The starting design is a nanobody of 121 residues, modelled against a PqqD family chaperone of lasso peptide biosynthesis from Streptomyces. All structures and binding effects described here are computed, not measured.

Target sequence: MPLSVSLAPDITSTRTPGGMILLNTRTGRYWQLNETGALILEHLLAGGSCTSAVAELRIRHPEAADRVEADTKALLSSLKSAKLVTS

Starting nanobody: QVQLVESGGGLVQAGGSLRLSCAASGFTVSNYNMRWYRQAPGKEREWVAAIMSGSGTEYYADSVKGRFTISRDNAKNTVYLQMNSLKPEDTAVYYCNVVIRDSRGKPNDYWGQGTQVTVSA

Predicted starting complex, target first:
């Protein structure tokens, strides 16, 4: 089975006009994602892969297509390191 | 108890259409992200589409964009996958999925039994 991405325990997400807020409801600590980060995370939470998220971002931002894959992988790594998501 | 029951699969010629249904019980579909996956013989299960809780924002795998549409009917507590312009490579068992967190926040996956879609050339 491919690994699915979920928000970690106590983490909630709220869509905002230019991105997304992740909140730890136990500690009150929060993180902000810009619109690109929000799209990546929503794709992953929807059940998509990094490949699927990259494909969507390349359509929306063709001028940055060569950087989208690296940026997507870096974001996922950062979210895991901060214990905001599990897989 | 959480239950998902898929239906609507069958044999169809290439270029044809099918609508799959996922009848849910034990939870309210609009409160959760609802997903479709598929598994072709000899392949890993792959994500197809999702409809997000509340807003109803839809996401699709590249291979199905423009051909498949996910939707929900909250009165019937049912999620649909409308599949148009079907291709032989869409042949697979299609599964409905939901992730529901327990009281400690741990995500648990729930799956239906699947419904077979076969697309002949």
């Amino acid at each position: 089975m491919p690994l699915s991405v979920s928000l970690a325990p106590d983490i909630t997400s709220t869509r905002t006009p230019g991105g997304m807020i992740l909140l730890n409801t136990r500690t009150g600590r929060y993180w902000q994602l810009n619109e690109t980060g929000a799209l990546i995370l929503e794709h992953l939470l929807a059940g998509g892969s990094c490949t699927s998220a990259v494909a969507e971002l390349r359509i929306r931002h063709p001028e940055a297509a060569d950087r989208v894959e690296a940026d997507t992988k870096a974001l996922l790594s950062s979210l895991k390191s901060a214990k905001l998501v599990t897989s | 108890q959480v239950q998902l029951v898929e239906s609507g699969g069958g044999l169809v010629q290439a270029g044809g259409s099918l609508r799959l249904s996922c009848a849910a019980s034990g939870f309210t579909v609009s409160n959760y992200n609802m997903r479709w996956y598929r598994q072709a013989p000899g392949k890993e299960r792959e994500w197809v589409a999702a409809i997000m809780s509340g807003s109803g924002t839809e996401y699709y795998a590249d291979s199905v964009k423009g051909r498949f549409t996910i939707s929900r009917d909250n009165a019937k507590n049912t999620v649909y996958l409308q599949m148009n312009s079907l291709k032989p490579e869409d042949t697979a068992v299609y599964y409905c999925n939901v992730v529901i967190r327990d009281s400690r926040g741990k995500p648990n996956d729930y799956w239906g039994q699947g419904t077979q879609v076969t697309v002949s050339a």

Residues are numbered sequentially along each chain, with no antibody scheme. The nanobody sits over the end of a target helix, where its R35, W47, A50, M52 and Y59 surround the target's A46. Binder R35 and W47 hydrogen-bond to the backbone there, Y59 hydrogen-bonds to target E42, and K65 forms a salt bridge with target E56. From CDR3, R101 and P107 reach a target loop at L7 and S6.

## Two larger hydrophobic side chains

Can you tell whether A50M + R101F improves predicted affinity? In CDR2, A50 rests on target A46, while R101 lies against target L7 and hydrogen-bonds to its backbone.

No, predicted affinity drops sharply, and the model cannot place the mutant reliably. Methionine may crowd the helix, and phenylalanine cannot donate the hydrogen bond, but the two effects cannot be separated.

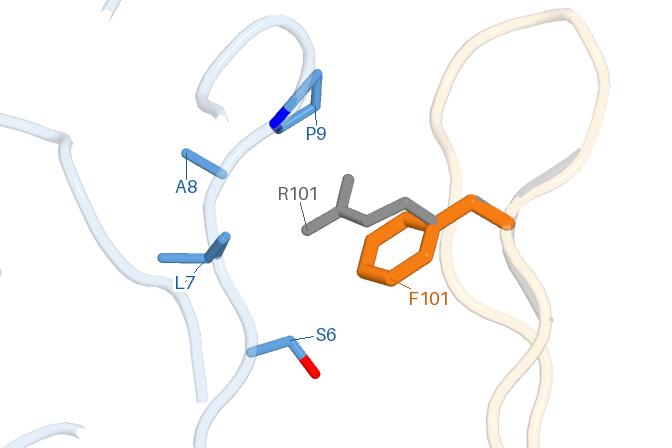
R101F is overlaid on the earlier design's pose near target S6, L7, A8 and P9, with the old side chain gray, the new one orange and target residues blue. Each close-up shows one of several predicted models, with close polar atoms joined by dashes; the description keeps to bonds found in a majority of the models.

## Branched side chains in CDR2

Is modelled binding gained or reduced with M52I + E58L? Binder M52 touches target A46, and E58 has no lasting contact.

It is reduced, and the docking becomes uncertain. Isoleucine branches close to the backbone and may fit this setting less easily than flexible methionine, though losing the charge of E58 could also matter.

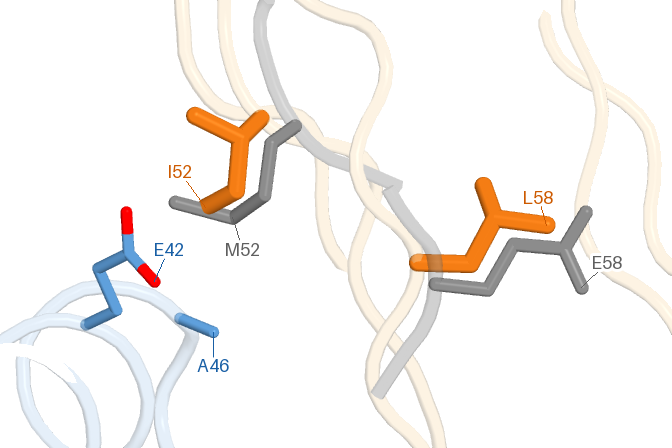
M52I + E58L is shown with target E42 and A46.

## A leucine and a glycine

What about M52L + P107G: is it worth making? M52 meets the target's helix at A46, and P107 meets its loop at S6.

Probably not, since binding is predicted to fall. No dependable pose emerges. Replacing rigid proline with glycine may loosen CDR3, and leucine alters the shape presented to the helix.

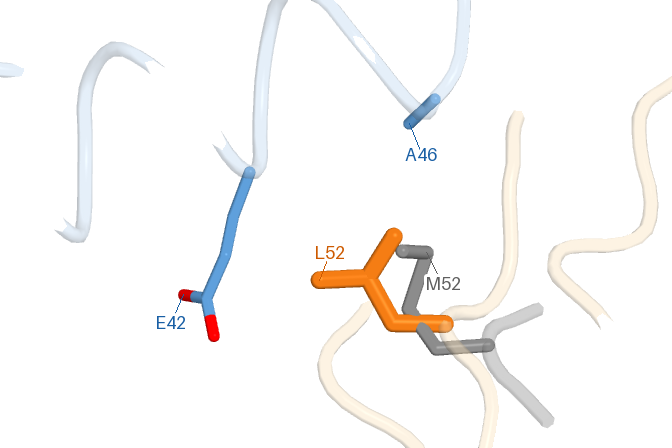
M52L + P107G is seen at binder position 52, beside target E42 and A46.

## Reversing a charge in CDR3

Would R101E + P107L improve predicted affinity? These binder positions hold the target loop, R101 at L7 and P107 at S6.

No, the prediction is far weaker, with no trustworthy arrangement of the chains. Backbone carbonyls accept hydrogen bonds, so glutamate, itself an acceptor, is a poor substitute for arginine. The leucine may add to the loss.

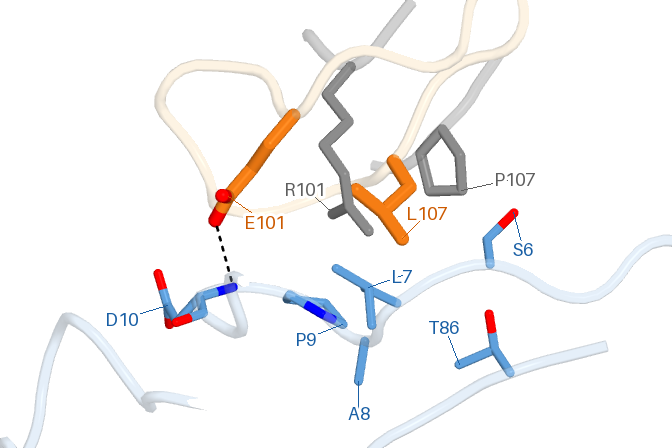
R101E + P107L appears with target S6 to D10 and T86.

## Shorter residues facing the helix

Does R35N + Y59D raise or lower modelled binding? R35, in CDR1, hydrogen-bonds to the backbone of target L45 and A46. Y59 bonds to target E42 and covers H43 and A46.

It lowers it greatly, and the pose is in doubt. Asparagine probably cannot reach the helix end, while aspartate removes the ring and would bring a negative charge near target E42.

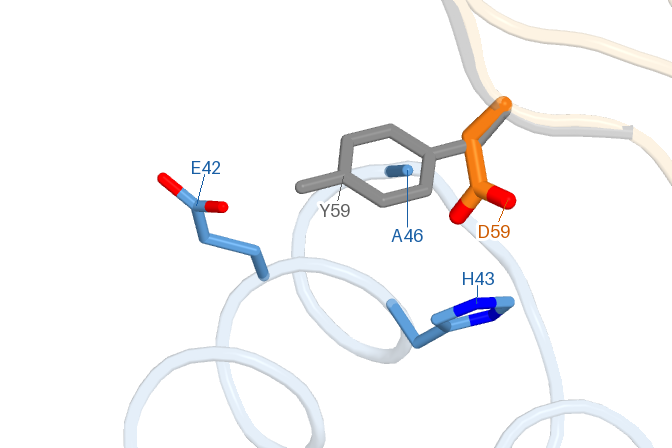
Y59D is overlaid on the earlier design's pose beside target E42, H43 and A46.

## Leucine by itself

Is M52L worth making alone? It replaces the methionine that rests on target A46.

Probably not; weaker binding is expected, and the placement is again unreliable. With only one mutation, the loss belongs to leucine, whose branched tip may not suit the surroundings of the starting design.

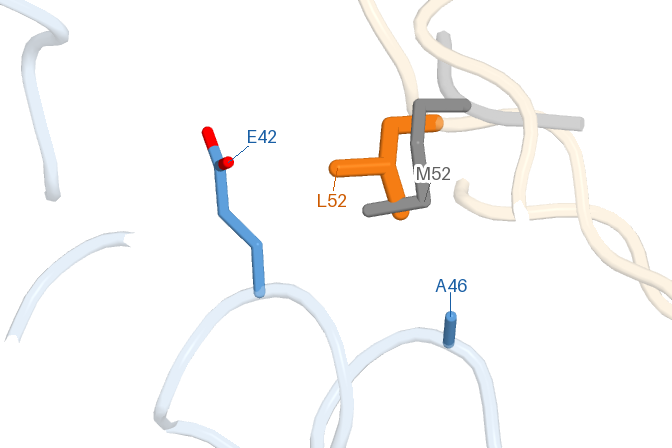
M52L is shown next to target E42 and A46.

## Two CDR3 positions off the interface

Can V99G + D109Q improve predicted affinity? Neither binder residue makes a consistent contact with the target.

Yes, predicted affinity improves, and this mutant becomes the best design so far. The new residues make no regular contact either, but binder M52 now also reaches target L45. CDR3 may settle differently, though the contacts do not really explain the gain.

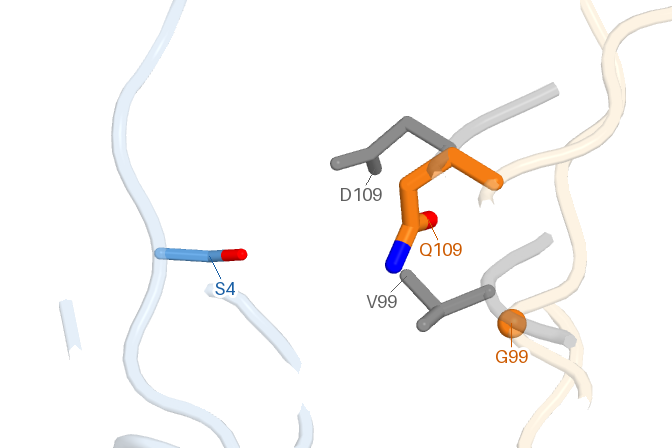
V99G + D109Q is shown with target S4.

## More bulk beside the target loop

Is modelled binding gained or reduced with R101F + G105L? Binder R101 now hydrogen-bonds to the backbone of target L7, A8 and I11, and G105 grazes target P9 and D10.

It is much reduced, and the model finds no convincing complex. Phenylalanine cannot supply those bonds, and leucine may restrict a bend that glycine permits.

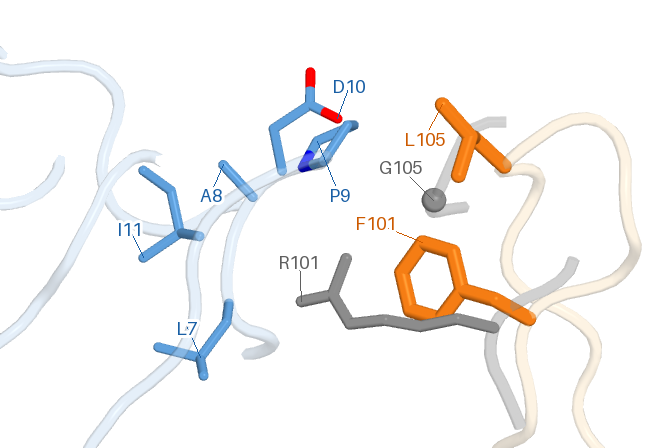
R101F + G105L is overlaid on the earlier design's pose beside target L7 to I11.

## Replacing two arginines

Would R35H + R101I be worthwhile? Both binder arginines bond to target backbone, R35 at the helix end and R101 along the loop.

Probably not, as a large fall in binding is predicted and the pose is unresolved. Histidine has less reach than arginine, and isoleucine has no side-chain donor, so both attachments are probably weakened.

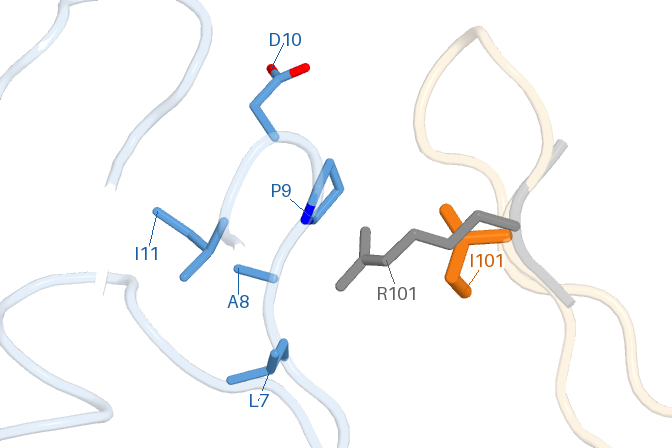
R101I is overlaid on the earlier design's pose beside target L7 to I11.

## Another ring and another base

Does Y59W + R101K improve predicted affinity? Y59 covers target E42, H43 and A46 and bonds to E42, while R101 bonds to the loop backbone.

No, it holds about steady, and the mutations are not kept. Binder W59 loses the bond to E42 but spreads onto target L39, E56 and R60. K101 still bonds to the backbone of target A8 and I11, which suggests that a long, positive donor is what this position needs. A gain at one site could also mask a loss at the other.

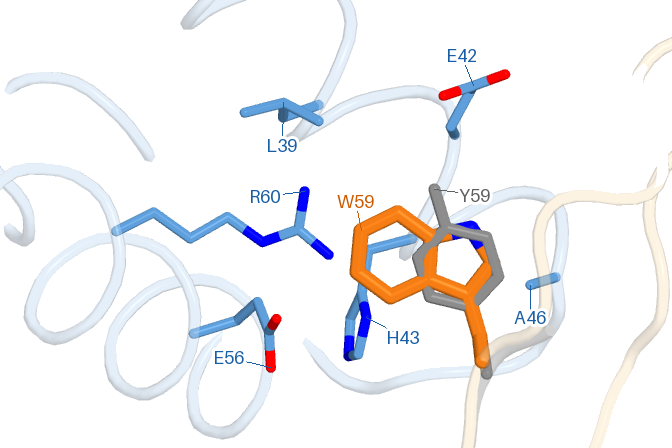
Y59W is shown among target L39, E42, H43, A46, E56 and R60.

## One smaller and one longer in CDR2

Is modelled binding strengthened or weakened by A50G + T57R? Binder A50 rests on target A46, and T57 makes no persistent contact.

It is greatly strengthened, giving a new best design so far. R57 forms a salt bridge with target E42, although it also lies against the like-charged target R15. G50 only brushes A46, while binder W47 gains contact with target H43 and M52 with E42. Binder R35 and R101 each give up a backbone bond. The salt bridge may help, as may the room glycine leaves for the helix, but neither mutation is tested alone.

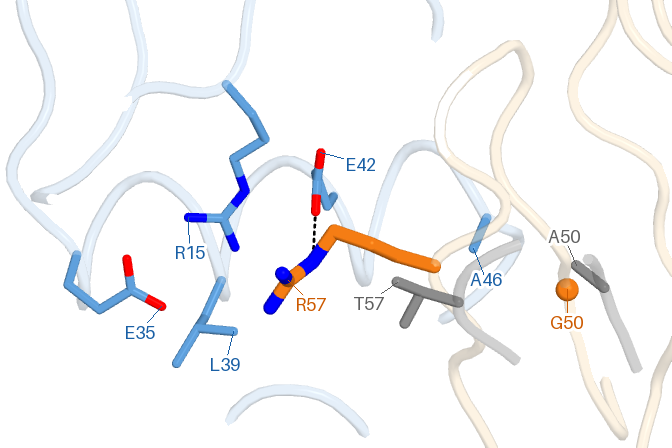
A50G + T57R is shown with target R15, E35, L39, E42 and A46.

## An arginine in CDR1

How about N33R, is it worth it? Binder N33 only skims target L45.

Probably not; binding is predicted to decline. R33 lies against L45, and binder R35 and R101 regain backbone bonds, but M52 loses target L45 and R101 loses target P9. The long side chain may displace more useful packing, so added contacts need not mean a better fit.

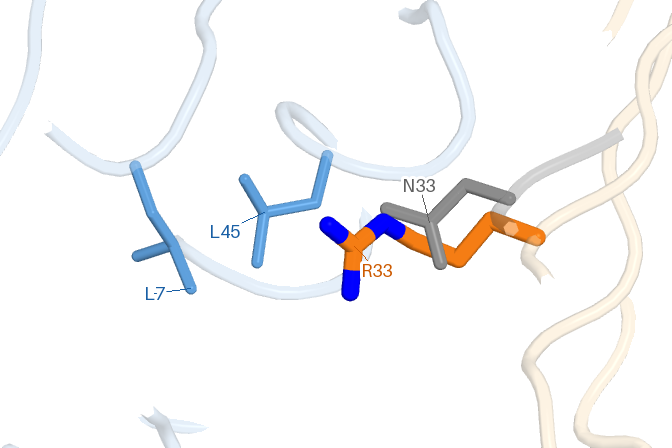
N33R is shown with target L7 and L45.

## A neutral amide in CDR2

Will R57N improve predicted affinity? Binder R57 pairs with target E42 and lies close to target R15.

Yes, predicted affinity rises, and N57 joins the best design so far. Asparagine hydrogen-bonds to E42, and binder S55 now bonds to E42 too and touches R15. A neutral donor probably suits this spot because it satisfies the glutamate without repelling the neighboring arginine.

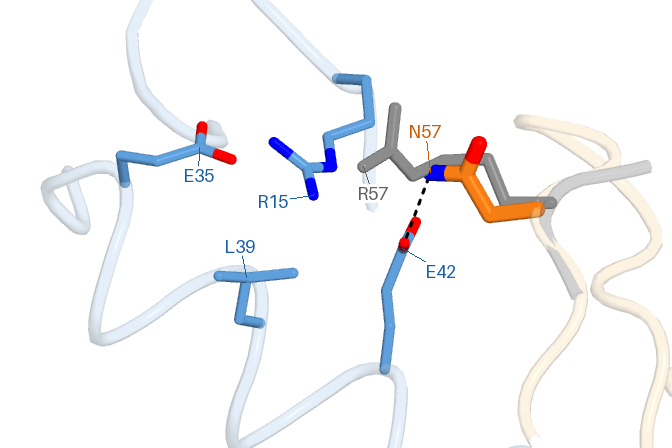
R57N is shown with target R15, E35, L39 and E42.

## An isoleucine and a serine

Is modelled binding gained or reduced with M52I + N57S? M52 now covers target E42, L45 and A46, and N57 bonds to E42.

Neither; it is about the same, and the mutant is set aside. I52 keeps the same partners, so isoleucine appears tolerable in this setting. S57 hardly reaches E42, and binder S55 loses its contacts with target E42 and R15. Those bonds may be dispensable, or isoleucine may compensate.

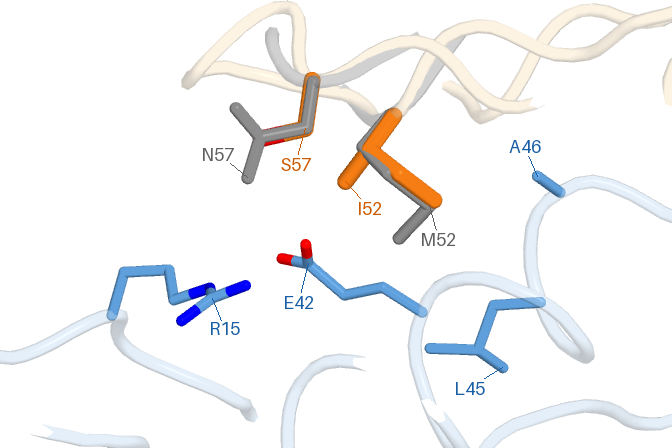
M52I + N57S is shown with target R15, E42, L45 and A46.

## Two added positive charges

Is there value in N33K + G105R? Binder N33 lightly touches target L45, and G105 lightly touches target P9.

Probably not, because binding is expected to fall. K33 rests on L45, while R105 finds no stable partner. Binder R104 gains a salt bridge with target D10, but S55 loses target E42 and R15. As with N33R, a long, positive residue beside L45 may disturb the fit, although R105 could share the blame.

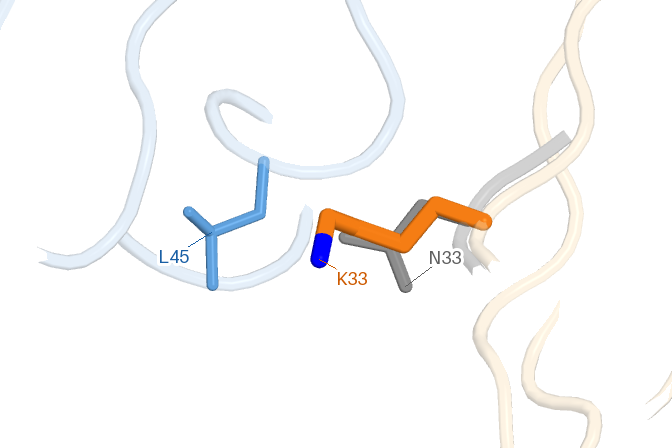
N33K is shown beside target L45.

## An alanine and a proline

Could Y59A + R101P improve predicted affinity? Y59 lies along the target helix and bonds to E42. R101 now bonds to target T86 and the L7 backbone, and rests on A8 and P9.

No, predicted affinity falls steeply, and the docking cannot be trusted. Alanine removes the aromatic surface and proline has no donor, so both patches probably suffer.

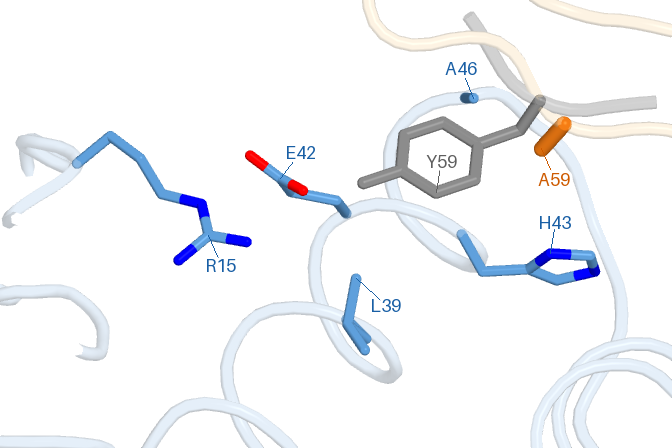
Y59A is shown with target R15, L39, E42, H43 and A46.

## A serine and a leucine

Does modelled binding rise or fall with N33S + R101L? Binder N33 is at the fringe of target L45, and R101 holds the target loop and T86.

It falls a long way, leaving no credible pose. The serine's effect is not isolated, but every mutant lacking a basic residue at 101 has fared similarly, which points to the lost hydrogen bonds.

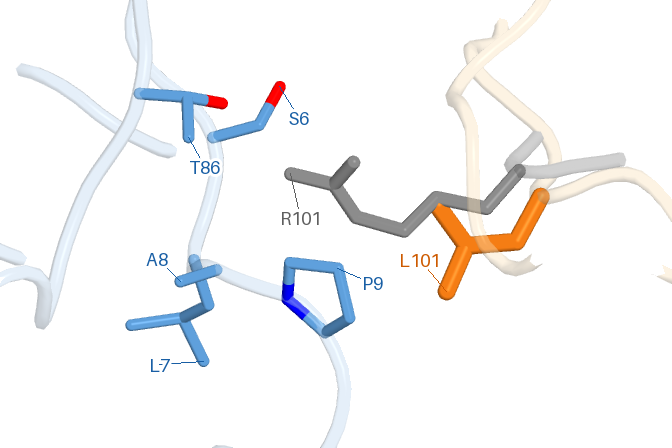
R101L is overlaid on the earlier design's pose near target S6 to P9 and T86.

## A leucine and an alanine

Is M52L + P107A worth a try? M52 covers target E42, L45 and A46, while P107 now just grazes target S6.

Probably, yes. A gain in binding is predicted, and both mutations are kept. L52 and A107 touch the same residues as their predecessors, so the contacts offer no explanation. M52L alone hurt the starting design, so either the intervening changes make room for leucine or P107A supplies the gain.

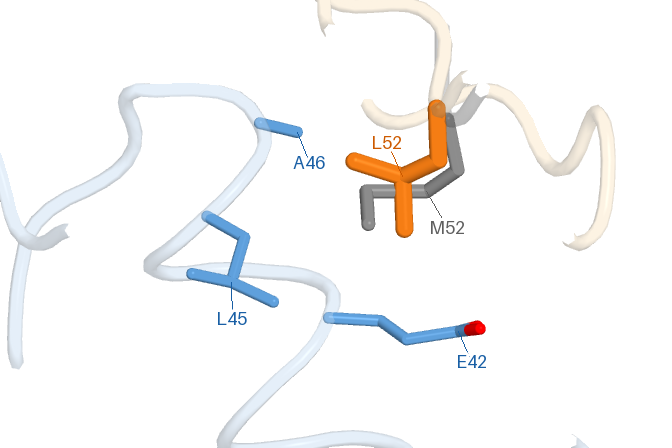
M52L is shown with target E42, L45 and A46.

## What this target wants

The best design overall carries A50G + M52L + T57N + V99G + P107A + D109Q. It is predicted to bind far better than the start, and its interface is modelled with confidence.

Final nanobody: QVQLVESGGGLVQAGGSLRLSCAASGFTVSNYNMRWYRQAPGKEREWVAGILSGSGNEYYADSVKGRFTISRDNAKNTVYLQMNSLKPEDTAVYYCNVGIRDSRGKANQYWGQGTQVTVSA

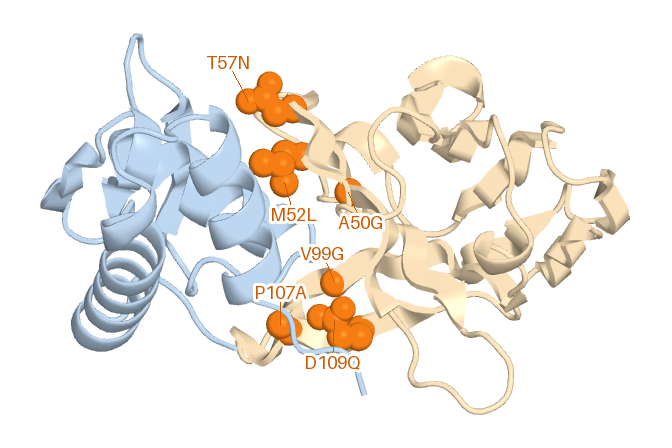
The whole final complex has the target in pale blue and the binder in pale orange, with side chains that differ from the start as orange spheres.

The predictions favor a binder that holds two patches. At the helix ending near target A46, they favor R35 to reach the backbone, an aromatic residue at binder position 59, a very small one at 50 and a hydrophobic one at 52, whose best shape seems to depend on its surroundings. Binder S55, N57 and Y59 all hydrogen-bond to target E42, and with target R15 nearby, neutral asparagine is preferred to arginine at 57. Framework residues W47, K65 and Y37 contact the helix end, target E56 and target P2 respectively, but are never varied.

At the target loop from L7 to P9, the predictions favor a long, positive donor at binder position 101: arginine, or possibly lysine. They also favor G99 with Q109 in CDR3, for reasons the contacts leave unclear.

The changes to avoid are hydrophobic or acidic residues at 101, shorter residues at 35 or 59, long basic residues at 33 and perhaps bulk at 50 or 105. Most of these warnings come from paired mutations, so they are firmest where the same pattern recurs, as it does at 101.